How do you grip a protein surface where acids, bases and greasy side chains sit side by side? The target here, a thioesterase domain-containing protein from Alphaproteobacteria, poses that problem across a patch of strands and loops. Our binder is a nanobody, numbered sequentially along its chain rather than by an antibody scheme. Every structure and binding effect below is computed, not measured in a laboratory.

Target: MSNSLPPFDPSEAAKFFFKHGHSGWLGLRYSAHADNWVELELPWREDLLGEPERAVLASGPIVSLMDMASGMSIWQAKGTFTPIATLDLRVDYQRPARERSAVWGRVECYRTTRSAAFVRGIAHDGDLDDPVAHVAGVFMTIDRDPRQGKVPAGQDAEGSQPGTGDA

Starting nanobody: QVQLVESGGGLVRPGGSLRLSCAASGSTSGIDAMGWYRQAPGKQRELVARIFKSGSTDYADSVKGRFTISRDNAKNAVYLQMNSLKPEDTAVYYCNAHVDGPPPDEYWGQGTQVTVSS

Each round makes substitutions in the baseline, the best design so far, and compares the variant against it.

## Round 1: E106→Q

The binder's E106, in CDR3, sits near a like charge, the target's E41. Applied to this binder, E106→Q is predicted to be detrimental to binding.

The glutamine only grazes the target's Y30, S31 and E41, and the binder's P104 loses its packing against target R29. Removing an apparent repulsion is not enough, and the contacts don't clearly say why. E106 stays.

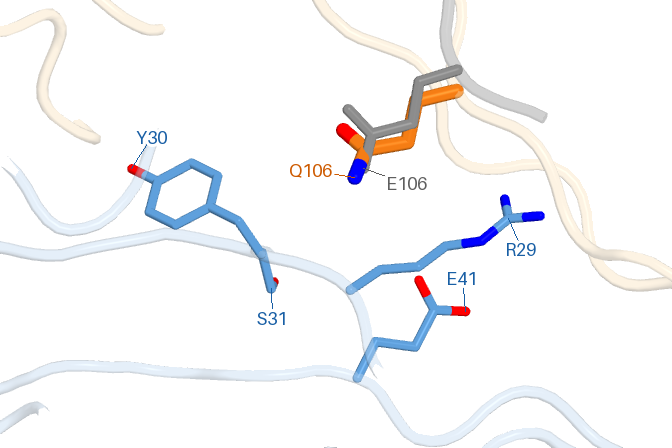
E106→Q beside target R29, Y30, S31 and E41, with the old side chain in gray, the new one in orange and target residues in blue. Dashes in these pictures mark polar contacts in a single prediction; the text counts only contacts that most of the models share.

## Round 2: D105→L

Next door in CDR3, D105 just brushes the target's R29. Predicted binding by the D105→L variant trails the baseline by a wide margin.

No reliable bound structure emerges, so there are no new contacts to read. The aspartate, which stays, may matter for its charge or for the loop's shape.

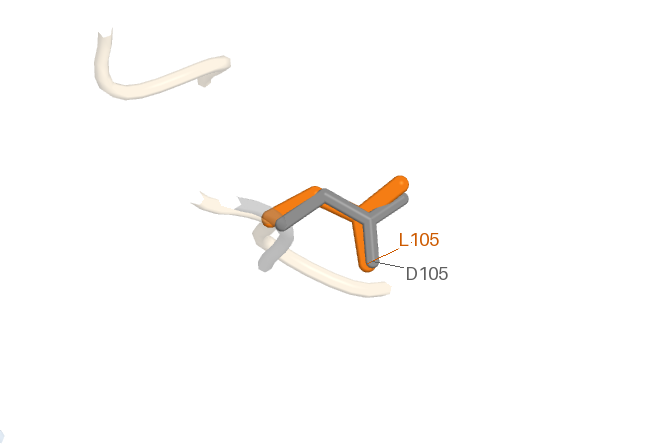
D105→L, overlaid on the baseline pose, with no target residue close enough to draw.

## Round 3: F52→T

In CDR2, F52 rests against the target's H124, G126 and L128. The F52→T variant is predicted to bind much worse.

Again the binder finds no convincing placement. A small, polar threonine probably cannot cover the surface that the flat ring does, and F52 remains.

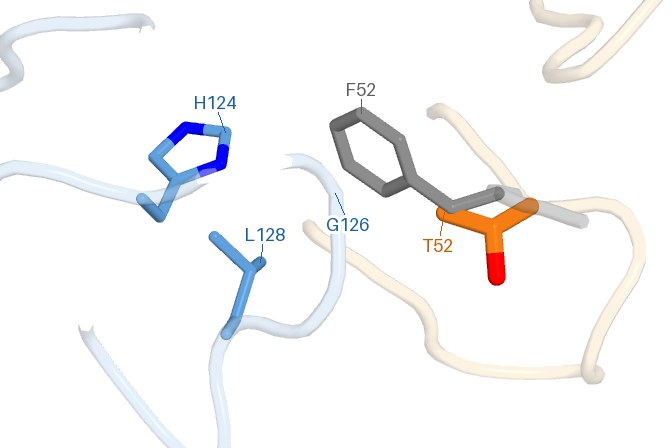
F52→T, overlaid on the baseline pose, with target H124, G126 and L128.

## Round 4: D32→F

CDR1's D32 makes only glancing contact with the target's W104. Applied to the baseline, D32→F disfavors binding in the prediction.

The ring packs against target R98, W104, D125 and G126. Elsewhere, though, the binder's Q44 loses its hydrogen bond to the backbone of target F8, and its H98 and P104 stop packing on target E41. The added bulk may be nudging the whole binder, and the substitution is dropped.

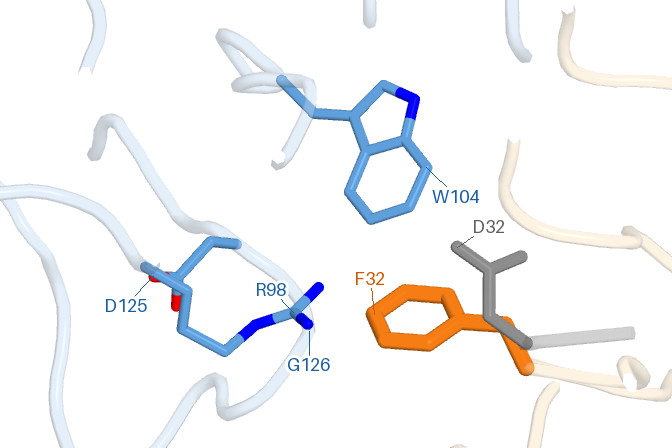
D32→F among target R98, W104, D125 and G126.

## Round 5: R50→S and P104→S

CDR2's R50 hydrogen-bonds to target S31 and forms a salt bridge with E39. CDR3's P104 packs on target R29, E41 and P43, and its backbone hydrogen-bonds to R29. Together, R50→S and P104→S are predicted to be severely detrimental to binding.

The variant has no dependable pose, and neither change is kept. Losing the salt bridge is a plausible cause, but the paired substitutions can't be judged separately.

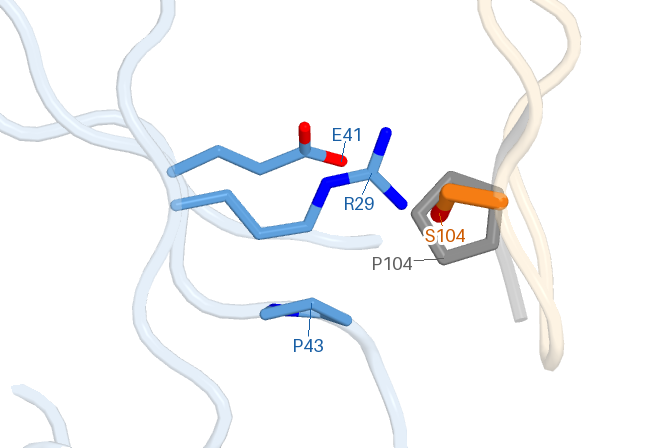
P104→S, overlaid on the baseline pose, with target R29, E41 and P43.

## Round 6: P104→L

Now P104 changes alone, from the same seat against target R29, E41 and P43. Computed binding by the P104→L variant falls short of the baseline.

Leucine touches the same residues but lacks the backbone hydrogen bond to R29. Its longer side chain may hold the loop awkwardly without reaching anything new, so the baseline stands.

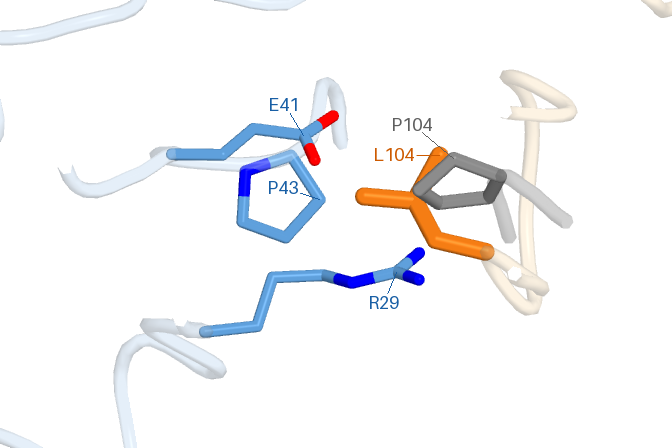
P104→L against target R29, E41 and P43.

## Round 7: S56→Y and P104→A

CDR2's S56 hydrogen-bonds to target D127 and to the backbone of L128, which it also packs against. P104 is still on target R29, E41 and P43. The variant with S56→Y and P104→A is predicted to bind better, and it becomes the baseline.

Tyrosine trades the serine's hydrogen bonds for packing along target D127, L128 and D129. Alanine keeps the backbone bond to R29 and the contact with P43. The binder's F52 also leaves target L128 and gains W104. Broader coverage of the target loop could explain the gain, though neither substitution can claim it alone.

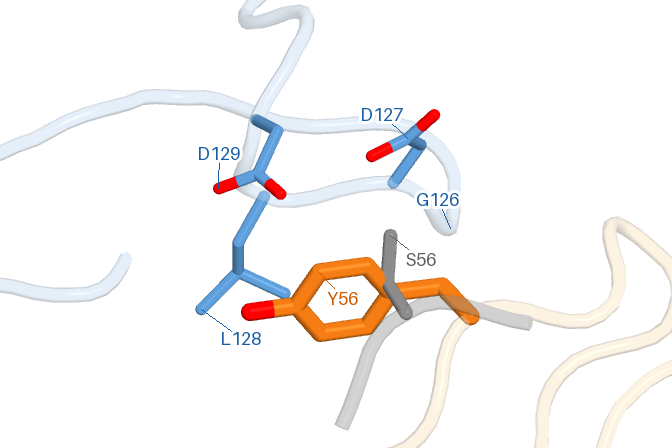
S56→Y alongside target G126, D127, L128 and D129.

## Round 8: D32→N

Back in CDR1, D32 still only skims target W104. Applied to the baseline, D32→N is predicted to favor binding, and it is carried forward.

Asparagine hydrogen-bonds to the target's R98. CDR3 shifts too: the binder's D100 gains a salt bridge with that arginine and packs on target R100, while G101 bonds to R100 backbone to backbone. A104 gives up its bond to target R29. With the target's acidic D125 nearby, a neutral amide may fit more comfortably than an acid of the same size.

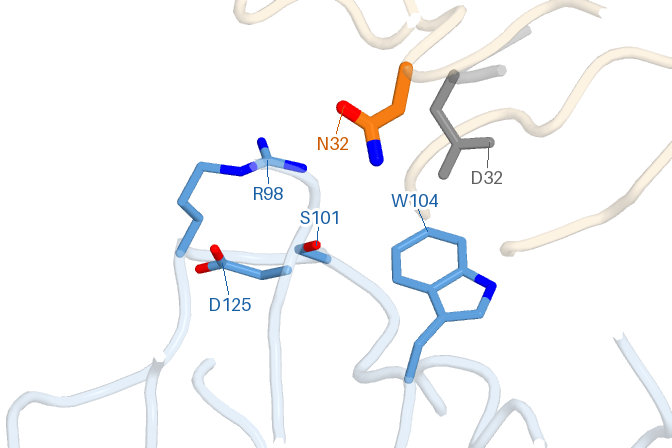
D32→N near target R98, S101, W104 and D125.

## Round 9: D100→G

The binder's D100 now pairs with target R98 and leans on target R100. Applied to this binder, D100→G is expected to be detrimental to binding.

Glycine has no salt bridge to offer and hardly reaches R100. The hydrogen bonds from the binder's N32 and G101 vanish too, although A104 regains its own. The aspartate seems to organize this cluster of contacts, and it stays.

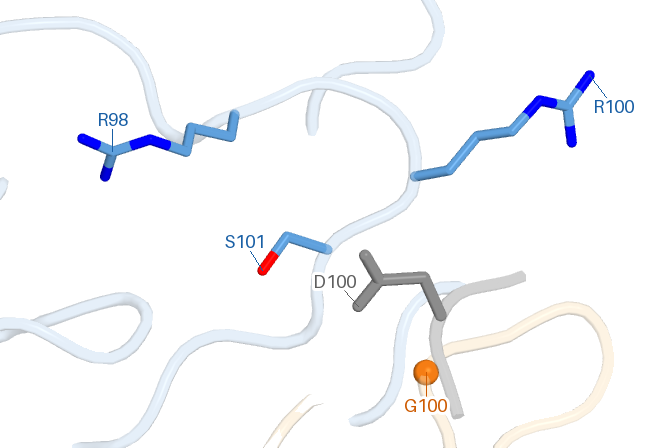
D100→G near target R98, R100 and S101.

## Round 10: G101→Y

CDR3's G101 meets target R100 through a backbone hydrogen bond. Predicted binding by the G101→Y variant resembles that of the baseline.

The ring packs on target W44 and R100, but the backbone bond goes, as does a salt bridge between the binder's D105 and target R29. Gains and losses appear to cancel, and glycine is retained.

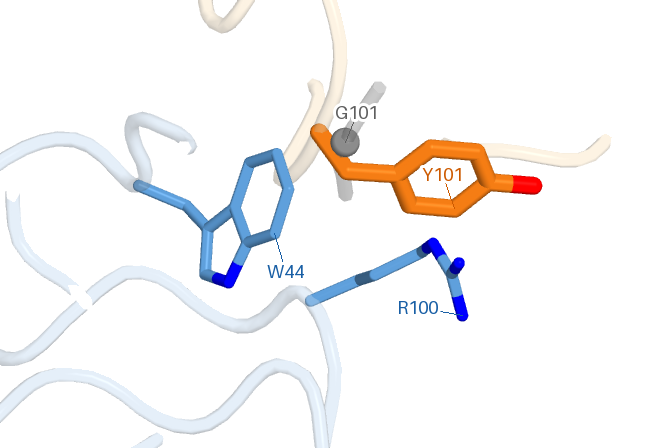
G101→Y with target W44 and R100.

## Round 11: D58→T

CDR2's D58 forms a salt bridge with target R106 while sitting close to the like-charged E39. The D58→T variant is modelled as binding far worse.

Threonine merely packs on target L128, and the bonds from the binder's N32, D100 and G101 to the target's R98 and R100 disappear. The bridge to R106 apparently outweighs any repulsion from E39, so D58 is kept.

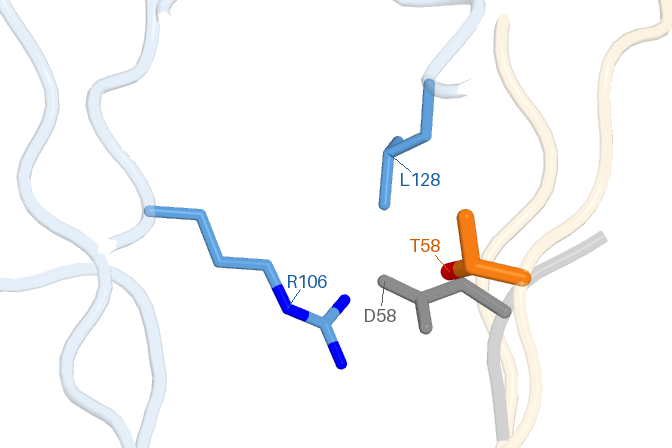
D58→T with target R106 and L128.

## Round 12: P102→I

At this stage, CDR3's P102 lies against target W44 and R100. Applied to the baseline, P102→I is computed to disfavor binding.

Isoleucine holds on to W44 but not R100, and the hydrogen bonds from the binder's N32 and G101 are lost. The branched side chain may disturb this arrangement of the loop. Proline stays.

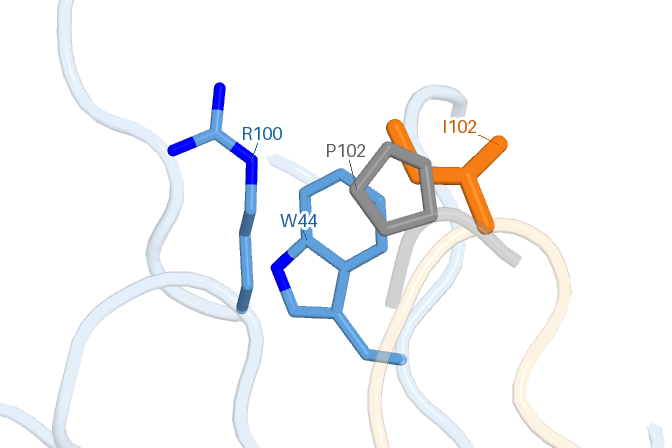
P102→I beside target W44 and R100.

## Round 13: N32→E

The binder's N32 hydrogen-bonds to target R98. Applied to this binder, N32→E is predicted to be strongly detrimental to binding.

Glutamate forms a salt bridge with that arginine and packs on target W104, but the binder's D100 loses its own bridge and its contact with target R100. The new acid may compete with D100 while bringing negative charge back near target D125. Asparagine remains.

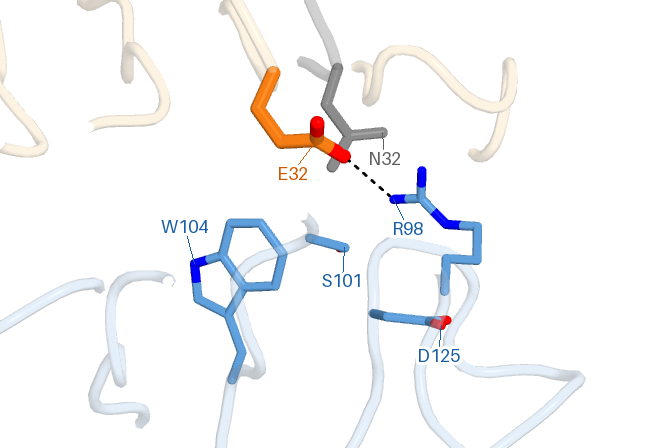
N32→E near target R98, S101, W104 and D125.

## Round 14: G101→F

We return to G101 and its backbone bond with target R100. Modelled binding by the G101→F variant is about level with the baseline.

The ring scarcely meets R100. The binder's D100 swaps its salt bridge for a hydrogen bond to the backbone of target A102, and A104 bonds to target R29 again. As with tyrosine, the loop seems to find a comparable alternative, and the baseline is unchanged.

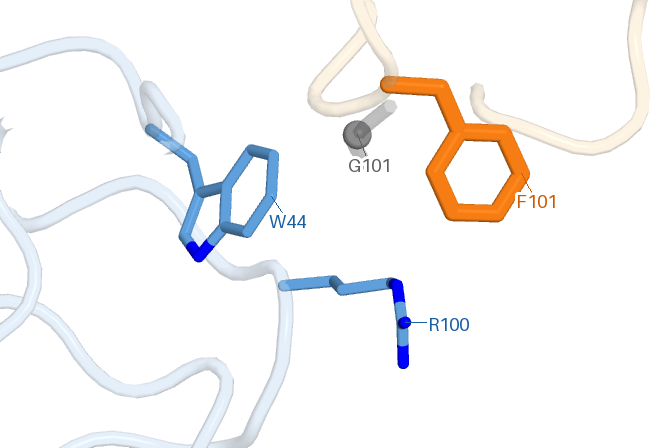
G101→F with target W44 and R100.

## Round 15: H98→R

The binder's H98, in CDR3, hydrogen-bonds to target E41 and packs on W104. The H98→R variant is predicted to bind better, and it takes over as the baseline.

The new arginine forms a salt bridge with target E41, hydrogen-bonds to the backbone of Y30 and packs on S31. The binder's N32 and D100 let go of the target's own R98, with N32 settling against W104. A long, positive side chain that reaches both the acid and the neighboring backbone probably repays those losses, even close to the target's positive R29.

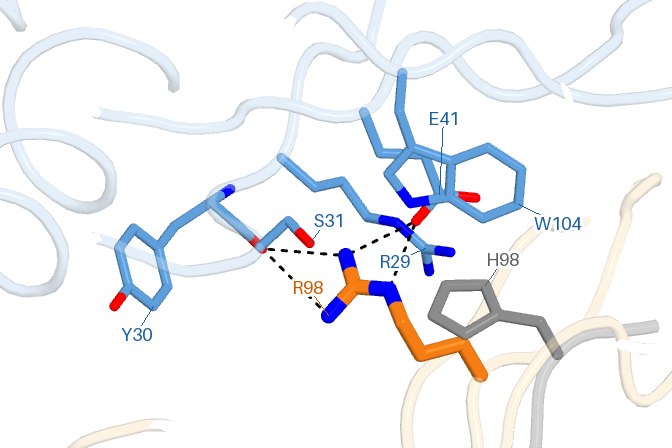
H98→R among target R29, Y30, S31, E41 and W104.

## Round 16: P102→E

In this baseline, P102 has no lasting contact with the target. Applied here, P102→E is predicted to be binding-neutral.

Glutamate packs on target W44 and R45 and hydrogen-bonds to the backbone of E46, but also approaches that residue's negative charge. The effects may offset one another, and the substitution is not adopted.

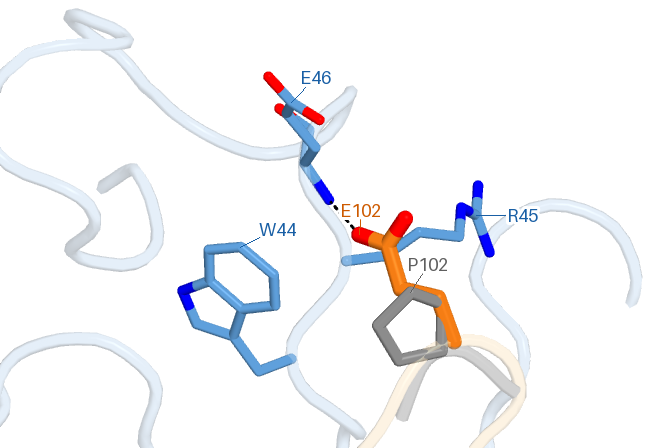
P102→E beside target W44, R45 and E46.

## What this target wants

The best design comes from round 15 and carries D32→N, S56→Y, H98→R and P104→A. It is predicted to bind far better than the starting nanobody, with a confidently modelled interface.

Final nanobody: QVQLVESGGGLVRPGGSLRLSCAASGSTSGINAMGWYRQAPGKQRELVARIFKSGYTDYADSVKGRFTISRDNAKNAVYLQMNSLKPEDTAVYYCNARVDGPPADEYWGQGTQVTVSS

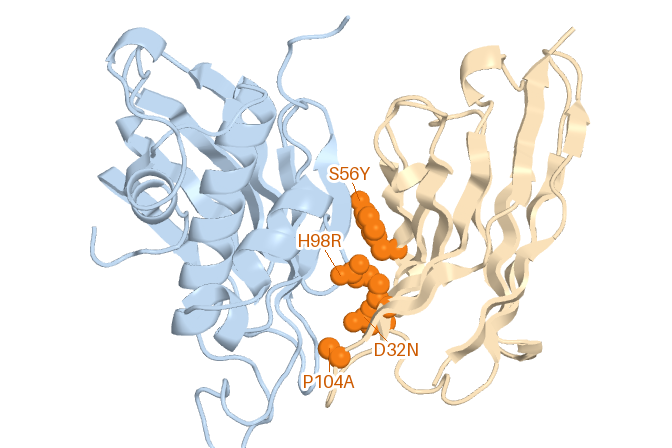
The final complex, with the target in pale blue, the binder in pale orange and side chains that differ from the start as orange spheres.

The predictions favor matched charges along the target's strands: binder arginines at 50 and 98 facing target E39 and E41, and an aspartate at 58 facing R106. Beside these they favor aromatic cover, with the binder's F52 on target W104, H124 and G126, and its Y56 along D127 to D129. Y56 arrived together with the small A104, so the two share the credit. The framework's Y37, Q44 and L47 add contacts around target F8, D9 and S31 to H33, though they are untested.

At binder position 32, a compact, neutral amide fares better than either acid or a large ring. In CDR3, the predictions favor keeping the acids at 100, 105 and 106, even where their contacts look unimpressive, and avoiding leucine at 104 or isoleucine at 102. Rings at 101 and glutamate at 102 are tolerated without predicted benefit. Above all, the predictions argue against trading away F52 or D58, or adding a local contact that unsettles the rest of the interface.